# Mutating a minibinder against a Micromonosporaceae VWFA domain-containing protein

Target, possibly a single domain of the full protein: MPDWIRRDFGGVGLTQSPPGRHLAALQARYRGSVLLCIDVSSSMGCHEDGRTRVAHAVAGAERFVNDAVGANYDVGLVLWNSGIVRHVPLSRDPRPVLDGLRQARAAGGTNVNPALRLGIQQLGSLTGDRVMAIFGDGDIGPVAPALASSREAAALGIRIIVRGLGEYAAGQMAQIATEDAGDEPGAGVVHTAADIEHGIAGMAGALGLTALSRRGRS

Starting minibinder, 92 residues: SVREEFEEFFNDEIIDELLESEDELSDELAEKIVNEIMKIQGMSRSDAAKLLKRAAEEYKQLKKIFKNRKKLQKEITREFFMNVFVSPDVLQ

The two are predicted to dock like this:
Amino acid sequence: MPDWIRRDFGGVGLTQSPPGRHLAALQARYRGSVLLCIDVSSSMGCHEDGRTRVAHAVAGAERFVNDAVGANYDVGLVLWNSGIVRHVPLSRDPRPVLDGLRQARAAGGTNVNPALRLGIQQLGSLTGDRVMAIFGDGDIGPVAPALASSREAAALGIRIIVRGLGEYAAGQMAQIATEDAGDEPGAGVVHTAADIEHGIAGMAGALGLTALSRRGRS
Amino acid sequence: SVREEFEEFFNDEIIDELLESEDELSDELAEKIVNEIMKIQGMSRSDAAKLLKRAAEEYKQLKKIFKNRKKLQKEITREFFMNVFVSPDVLQ
């Protein structure tokens, strides 16, 4: 800042004005919403090099949440197994999601459809970019209901980004991914448990790719 | 009009300079902007400087909030400065 600008204000001035209304308006116009959905079925309790799969997933999820907030997204959390284990509502504040992640524990079976239904309920009526980012390490449970839910989400303009641990889980998860997910080819396969963190965190790359409506018309 | 004059001033070169700025605007860029505010809005130099200082502080926060939205950064930068300078709120 030039000295003549600093000298004119004497270190006093605009800090006593109402804060950033233009910033708030732009944030509201370009806000996205993402629901991070993490598989916590019993297989996620498997150890790889002294850590559980769920511990790797939590580390990746924490990185994802910070990156999503840095892209101007509200973030929520779904921990799922055969049902909804935990739902943290969408918020601008990442702290409730980070707290929810610390409670992630592996147990129970596998059915992704309740998470898909919750995502439709929470995201379907919102404006802006609406995303579900879903990680699983096995099957998705009953396929026909999950596929129907994925089609409904797509019709509402919800993007579904997926990651699966290994080729089988990735093939299962690919069934519910939307065509407009914005993901790179092959990114849906997390090759080993050691790659889970990067695989989950990397879903945030798709958040910055969507061109929102020009001039905030979304 | 005021809007059209600011649209002409905020060309791609000026927007790129704003995006490339670090913690503060360069002296040269800040002087260019103050002179255009004075010319277009008819403000005193002191009022134009207050407006720019406020805008620069807010823009620093905007860059942090949208740091991961690279495809939108030019559009958001242009929209921000247009909103601030076309309808200024500097006399508080």
């Amino acid at each position: 800042m030039p000295d003549w600008i600093r000298r004119d204000f004497g270190g006093v001035g605009l800090t006593q004005s109402p804060p950033g209304r233009h910033l708030a308006a732009l944030q509201a116009r370009y806000r996205g919403s993402v629901l991070l959905c993490i598989d916590v079925s019993s297989s996620m309790g498997c150890h790889e090099d002294g850590r559980t799969r769920v511990a790797h997933a939590v580390a990746g999820a924490e990185r994802f949440v910070n990156d999503a907030v840095g892209a101007n997204y509200d973030v929520g959390l779904v921990l799922w197994n055969s049902g909804i284990v935990r739902h943290v509502p969408l918020s601008r504040d990442p702290r409730p999601v980070l707290d929810g992640l610390r409670q992630a524990r592996a147990a129970g079976g596998t059915n992704v459809n309740p998470a898909l239904r919750l995502g439709i309920q929470q995201l379907g009526s919102l404006t802006g970019d609406r995303v579900m980012a879903i990680f699983g390490d096995g099957d998705i449970g009953p396929v026909a209901p999950a596929l129907a839910s994925s089609r409904e989400a797509a019709a509402l303009g919800i993007r579904i980004i997926v990651r699966g641990l290994g080729e089988y889980a990735a093939g299962q998860m690919a069934q519910i991914a939307t065509e407009d997910a914005g993901d790179e080819p092959g990114a849906g396969v997390v090759h080993t448990a050691a790659d889970i963190e990067h695989g989950i965190a990397g879903m945030a790359g798709a958040l910055g790719l969507t061109a929102l409506s020009r001039r905030g018309r979304s | 009009s005021v809007r059209e004059e600011f649209e002409e001033f905020f060309n791609d070169e000026i927007i790129d300079e704003l995006l490339e700025s670090e913690d503060e605007l360069s002296d040269e860029l800040a002087e260019k902007i103050v002179n255009e505010i004075m010319k277009i809005q008819g403000m005193s130099r002191s009022d134009a400087a207050k407006l720019l200082k406020r805008a620069a502080e807010e823009y620093k926060q905007l860059k942090k909030i949208f740091k991961n939205r690279k495809k939108l950064q030019k559009e958001i930068t242009r929209e921000f400065f247009m909103n601030v300078f076309v309808s200024p709120d500097v006399l508080q």

The site on the target has three parts: an N-terminal patch from M1 to about F9, a helical face carrying H22, L23, L26, Q27 and Y30, and a neighboring region around G70 to Y73 and the C-terminal loop. The binder approaches mainly with helices 4 and 5 and the loop between them.

All structures and binding outcomes here are computed, not measured. Each step mutates the template, meaning the best design so far, and is compared with it.

## Helix 4 and the edges of the interface

Step 1. With I65F, the binder likely ranks below the template in predicted binding. In helix 4, I65 rests against target L23, Q27 and N72. Phenylalanine keeps Q27 and N72 but loses L23, and its binder neighbor F66 comes off target Y30. The larger ring may disturb the local packing, and new hydrogen bonds to the backbone of target M1 do not appear to compensate. I65 stays.

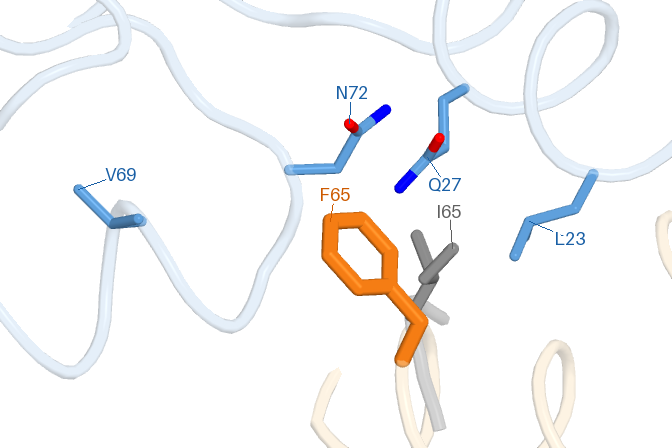
I65F near target L23, Q27 and N72, with the old side chain gray, the new one orange and target residues blue. Here and below, any dashes link polar atoms that lie close in one sampled model; only those that persist from model to model count as bonds in the text.

Step 2. If I14V and R45E are made, the binder is expected to bind the target about equally well. Binder position 14, in helix 2, has no stable target contact with either side chain. R45, in helix 4, only grazes target W4, and glutamate gives up that touch, so there seems to be little to lose in this pose. Neither mutation is kept.

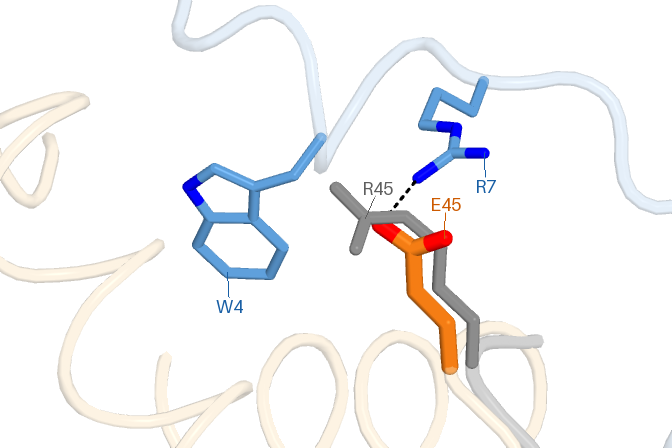
R45E with target W4 and R7.

Step 3. Against the template, the L25I and V84S variant wins on predicted affinity by a wide margin. Binder loop residue 25, previously without a steady partner, now forms a backbone-to-backbone hydrogen bond with target M1. In helix 5, V84 packs against target H22, which the smaller, polar serine only brushes. Elsewhere, binder F80 gains target L23, A49 gains target I5, and I65 makes a backbone hydrogen bond with target N72, while E58 loses its hydrogen bonds to the target backbone. The gain may come from this broader resettling, and neither mutation can be credited alone. Both enter the template.

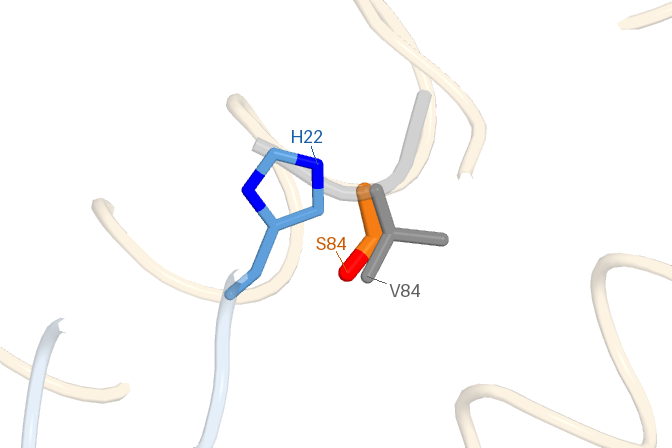
V84S beside target H22.

Step 4. R45E is scored alone. Verdict: a predicted loss. In the new template, binder R45 packs against target W4, whereas glutamate hardly reaches it. Arginine's long chain and flat, positive end suit an indole ring. That contact was marginal in step 2, which may explain why the mutation was tolerated there, although I14V was also present. R45 stays.

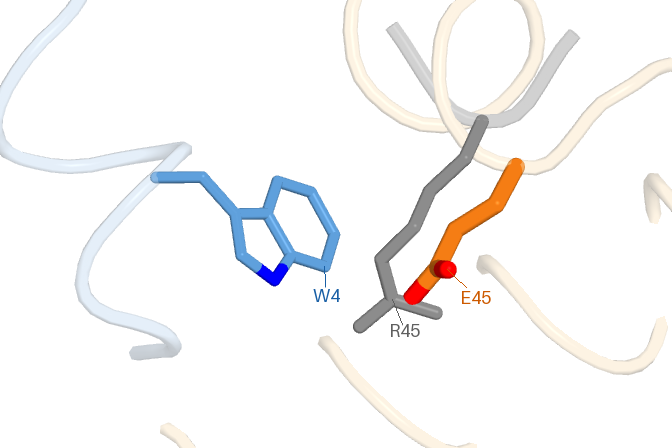
R45E beside target W4.

## The loop between helices 4 and 5, and its flanks

Step 5. With R69F, the binder likely ranks above the template in modelled binding. The binder's loop arginine touches target A71 and hydrogen-bonds to its backbone. Phenylalanine instead lies against target Y73, G208 and A211. Nearby, binder N68 gains a hydrogen bond to the backbone of target L207, and binder L72 gains target L212. The ring plausibly suits this largely nonpolar surface and helps seat the loop against the target's C-terminal segment. R69F is carried forward.

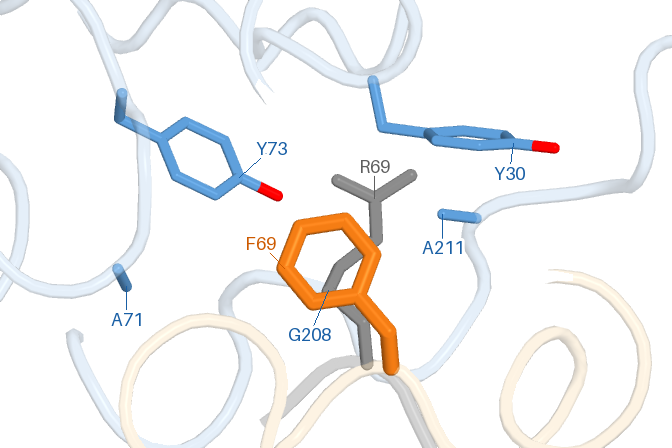
R69F among target A71, Y73, G208 and A211, with the old binder laid onto the new pose.

Step 6. If L62M and E75R are made, the binder is predicted to bind worse. In helix 4, methionine keeps the leucine's contact with target L23 and adds L26. In helix 5, arginine hydrogen-bonds to target Y30 as glutamate does, but loses target S213. Binder L72 also leaves S213, and S87 loses a hydrogen bond to target R21. The charge reversal or methionine's flexibility could be responsible; the pair does not separate them. Both are dropped.

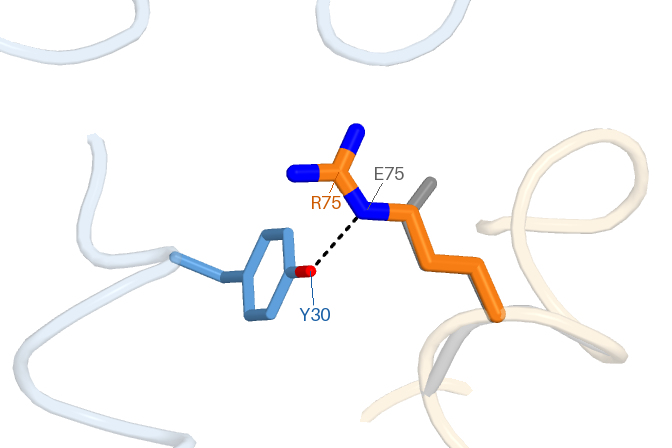
E75R beside target Y30, with the old binder laid onto the new pose.

Step 7. Against the template, the A49E variant roughly ties on predicted affinity. In this comparison, neither alanine nor glutamate at this helix 4 position holds a steady target contact. The pose shifts, with no evident benefit or cost. The template keeps A49.

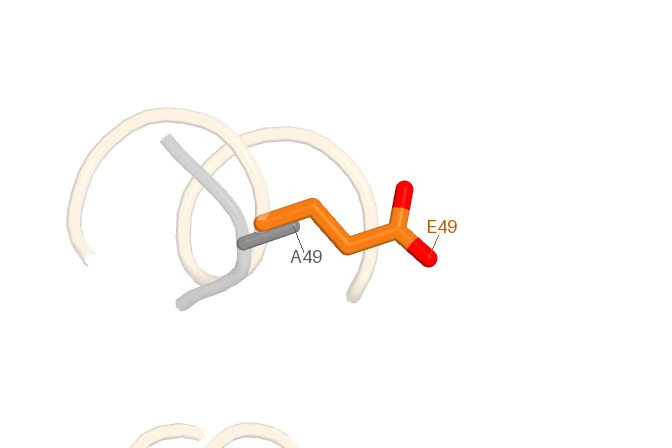
A49E, with no target residue close enough to be drawn.

Step 8. I65D and N68M are scored together. Verdict: a large predicted loss. Binder I65 leans on target N72, but in the shifted pose D65 sits by target G20, H22 and L23, hydrogen-bonding to the backbone of the latter two. Binder M68 trades asparagine's bond to target L207 for packing against target Q27, G70, A71 and N72. Meanwhile, binder L62 and F66 lose target L23 and L26, respectively. The new polar contacts seem a poor exchange for that hydrophobic packing, though the blame cannot be assigned to one mutation. Neither is kept.

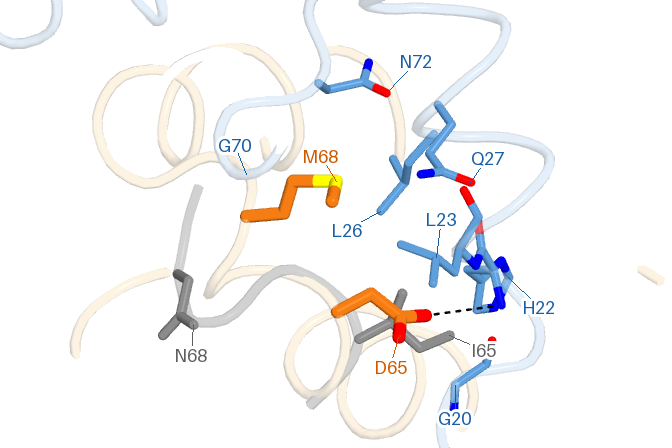
I65D and N68M with target G20, H22, L23, Q27, G70 and N72, the old binder laid onto the new pose.

Step 9. With L72V, the binder likely ranks above the template in predicted binding. The binder's loop leucine contacts target Y30, A211, L212 and S213, and valine keeps all but S213. Farther away, binder E31 gains packing and a hydrogen bond with target W4. A shorter side chain that is still hydrophobic may fit more comfortably, but the local contacts do not clearly explain the gain. L72V joins the template.

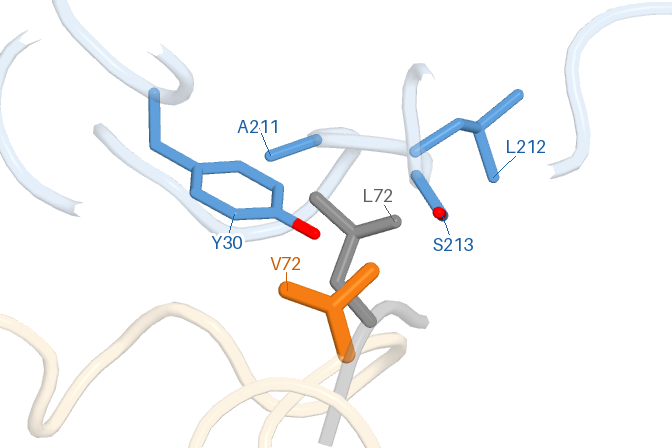
L72V among target Y30, A211, L212 and S213.

## Around the target's helical face and termini

Step 10. If E58F is made, the binder is expected to bind worse. In helix 4, E58 hydrogen-bonds to the backbone of target G20. Phenylalanine cannot make that bond and instead packs against target P19, G20 and L23. Other binder residues also gain target P19, but S87 loses its hydrogen bonds to target R21 and H22. The added packing apparently does not repay the polar contacts lost at the start of this target helix. E58 stays.

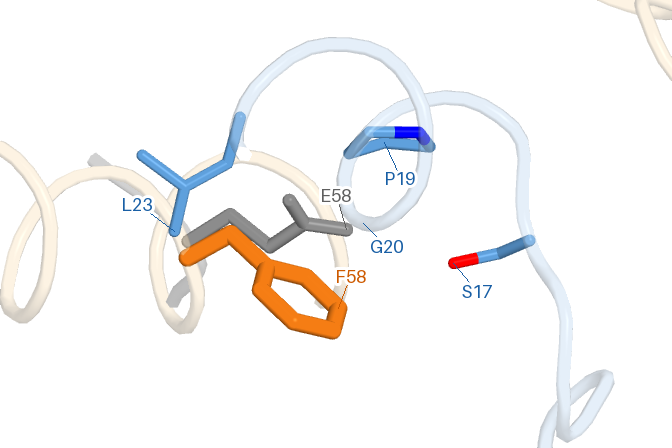
E58F near target P19, G20 and L23.

Step 11. Against the template, the A30F variant about ties on computed affinity. In helix 3, A30 touches target P2, whereas phenylalanine finds no stable partner. Binder E24 and I25 lose their hydrogen bonds to target M1, and E24 loses its salt bridge to target R6. These N-terminal contacts therefore seem to contribute little. The template is unchanged.

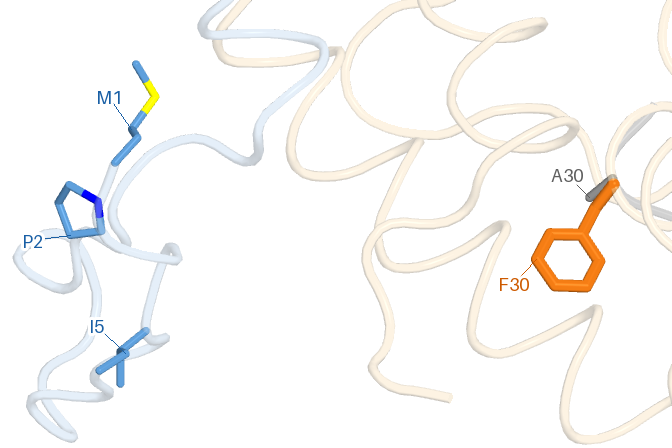
A30F near target M1, P2 and I5.

Step 12. V72E is scored. Verdict: a large predicted loss. Binder V72 nestles against target Y30, A211 and L212, while glutamate holds none of them. Binder F66 also loses target Q27 and N72, though some contacts form elsewhere. Burying a carboxylate is costly, and since both leucine and valine pack here, the position probably needs a nonpolar side chain. V72 stays.

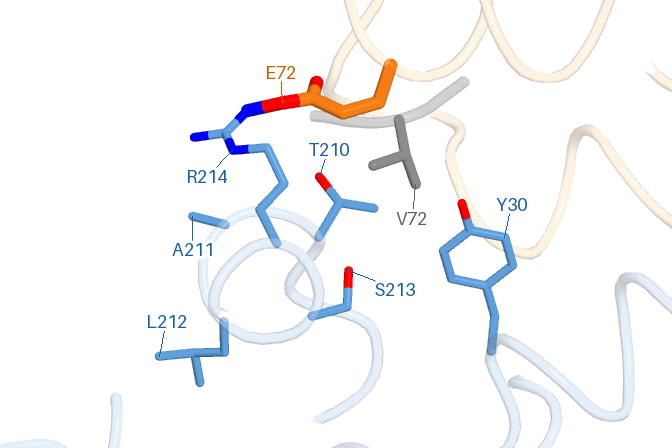
V72E with target Y30 and the loop from T210 to R214.

Step 13. With F69L, the binder likely ranks below the template in modelled binding. Leucine in the binder loop retains target G208 and A211 but exchanges Y73 for Y30, and binder E31 comes away from target W4. Phenylalanine has now outranked both arginine and leucine, which suggests that an aromatic ring against target Y73 offers more than hydrophobicity alone. F69 is retained.

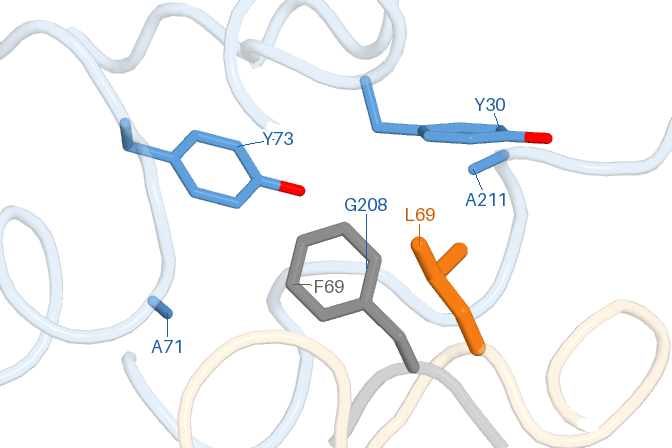
F69L among target Y30, Y73, G208 and A211.

Step 14. If D27S and A30N are made, the binder is predicted to bind about equally well. Both original helix 3 residues touch target P2, and D27 also hydrogen-bonds to the backbone of target M1. Neither replacement keeps a steady contact. Binder E24 and I25 lose the same bonds as in step 11, again suggesting that the target's extreme N-terminus matters little. Neither mutation is carried forward.

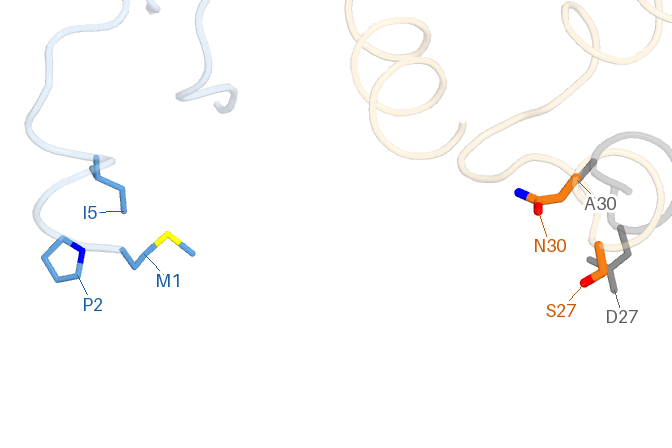
D27S and A30N near target M1, P2 and I5.

Step 15. Against the template, the K50Y variant roughly ties on predicted affinity. In helix 4, lysine and tyrosine both lie against target F9, so the ring seems to add little beyond lysine's aliphatic stem. Binder E31 loses its packing against target W4 without evident cost. K50 stays.

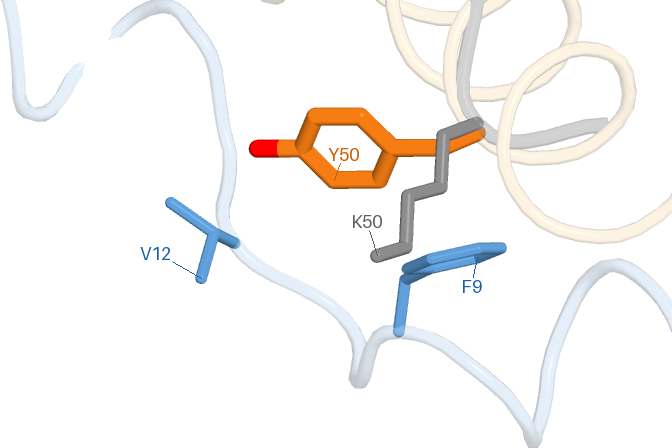
K50Y beside target F9 and V12.

## The whole interface

The best design is the template from step 9. It carries L25I, R69F, L72V and V84S, and is predicted to bind far better than the start, with a confidently modelled interface.

Final sequence: SVREEFEEFFNDEIIDELLESEDEISDELAEKIVNEIMKIQGMSRSDAAKLLKRAAEEYKQLKKIFKNFKKVQKEITREFFMNSFVSPDVLQ

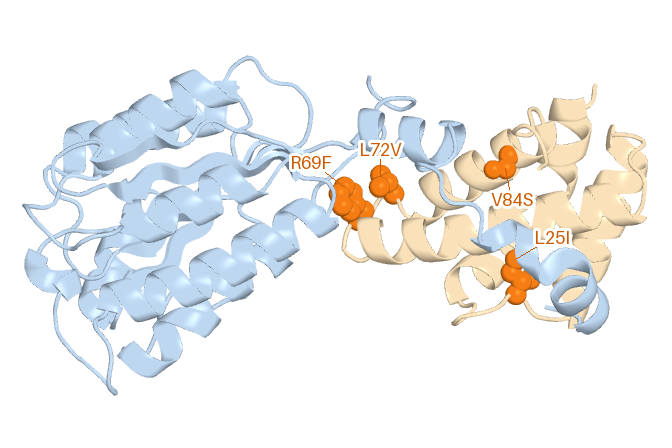
The final complex, with the target pale blue, the binder pale orange and side chains that differ from the start as orange spheres.

The predictions favor a hydrophobic binder loop set between target Y30, Y73 and the C-terminal segment, with an aromatic ring at 69 and a compact nonpolar side chain at 72. Beside it, binder L62, F66, I76 and F80 cover the target's helical face, and isoleucine is preferred to phenylalanine at 65. Around this core, the models favor arginine at 45 against target W4 and glutamate at 58 against the backbone of target G20, while binder E79 and D89 pair with target R29 and R21. Binder I25 and S84 are supported only as a pair, and positions 27, 30, 49 and 50 tolerate the mutations tried.

The predictions most strongly disfavor glutamate at binder position 72 and the I65D and N68M combination. They also argue against phenylalanine at 58 or 65, leucine at 69, L62M with E75R, and glutamate at 45 once arginine there packs against target W4.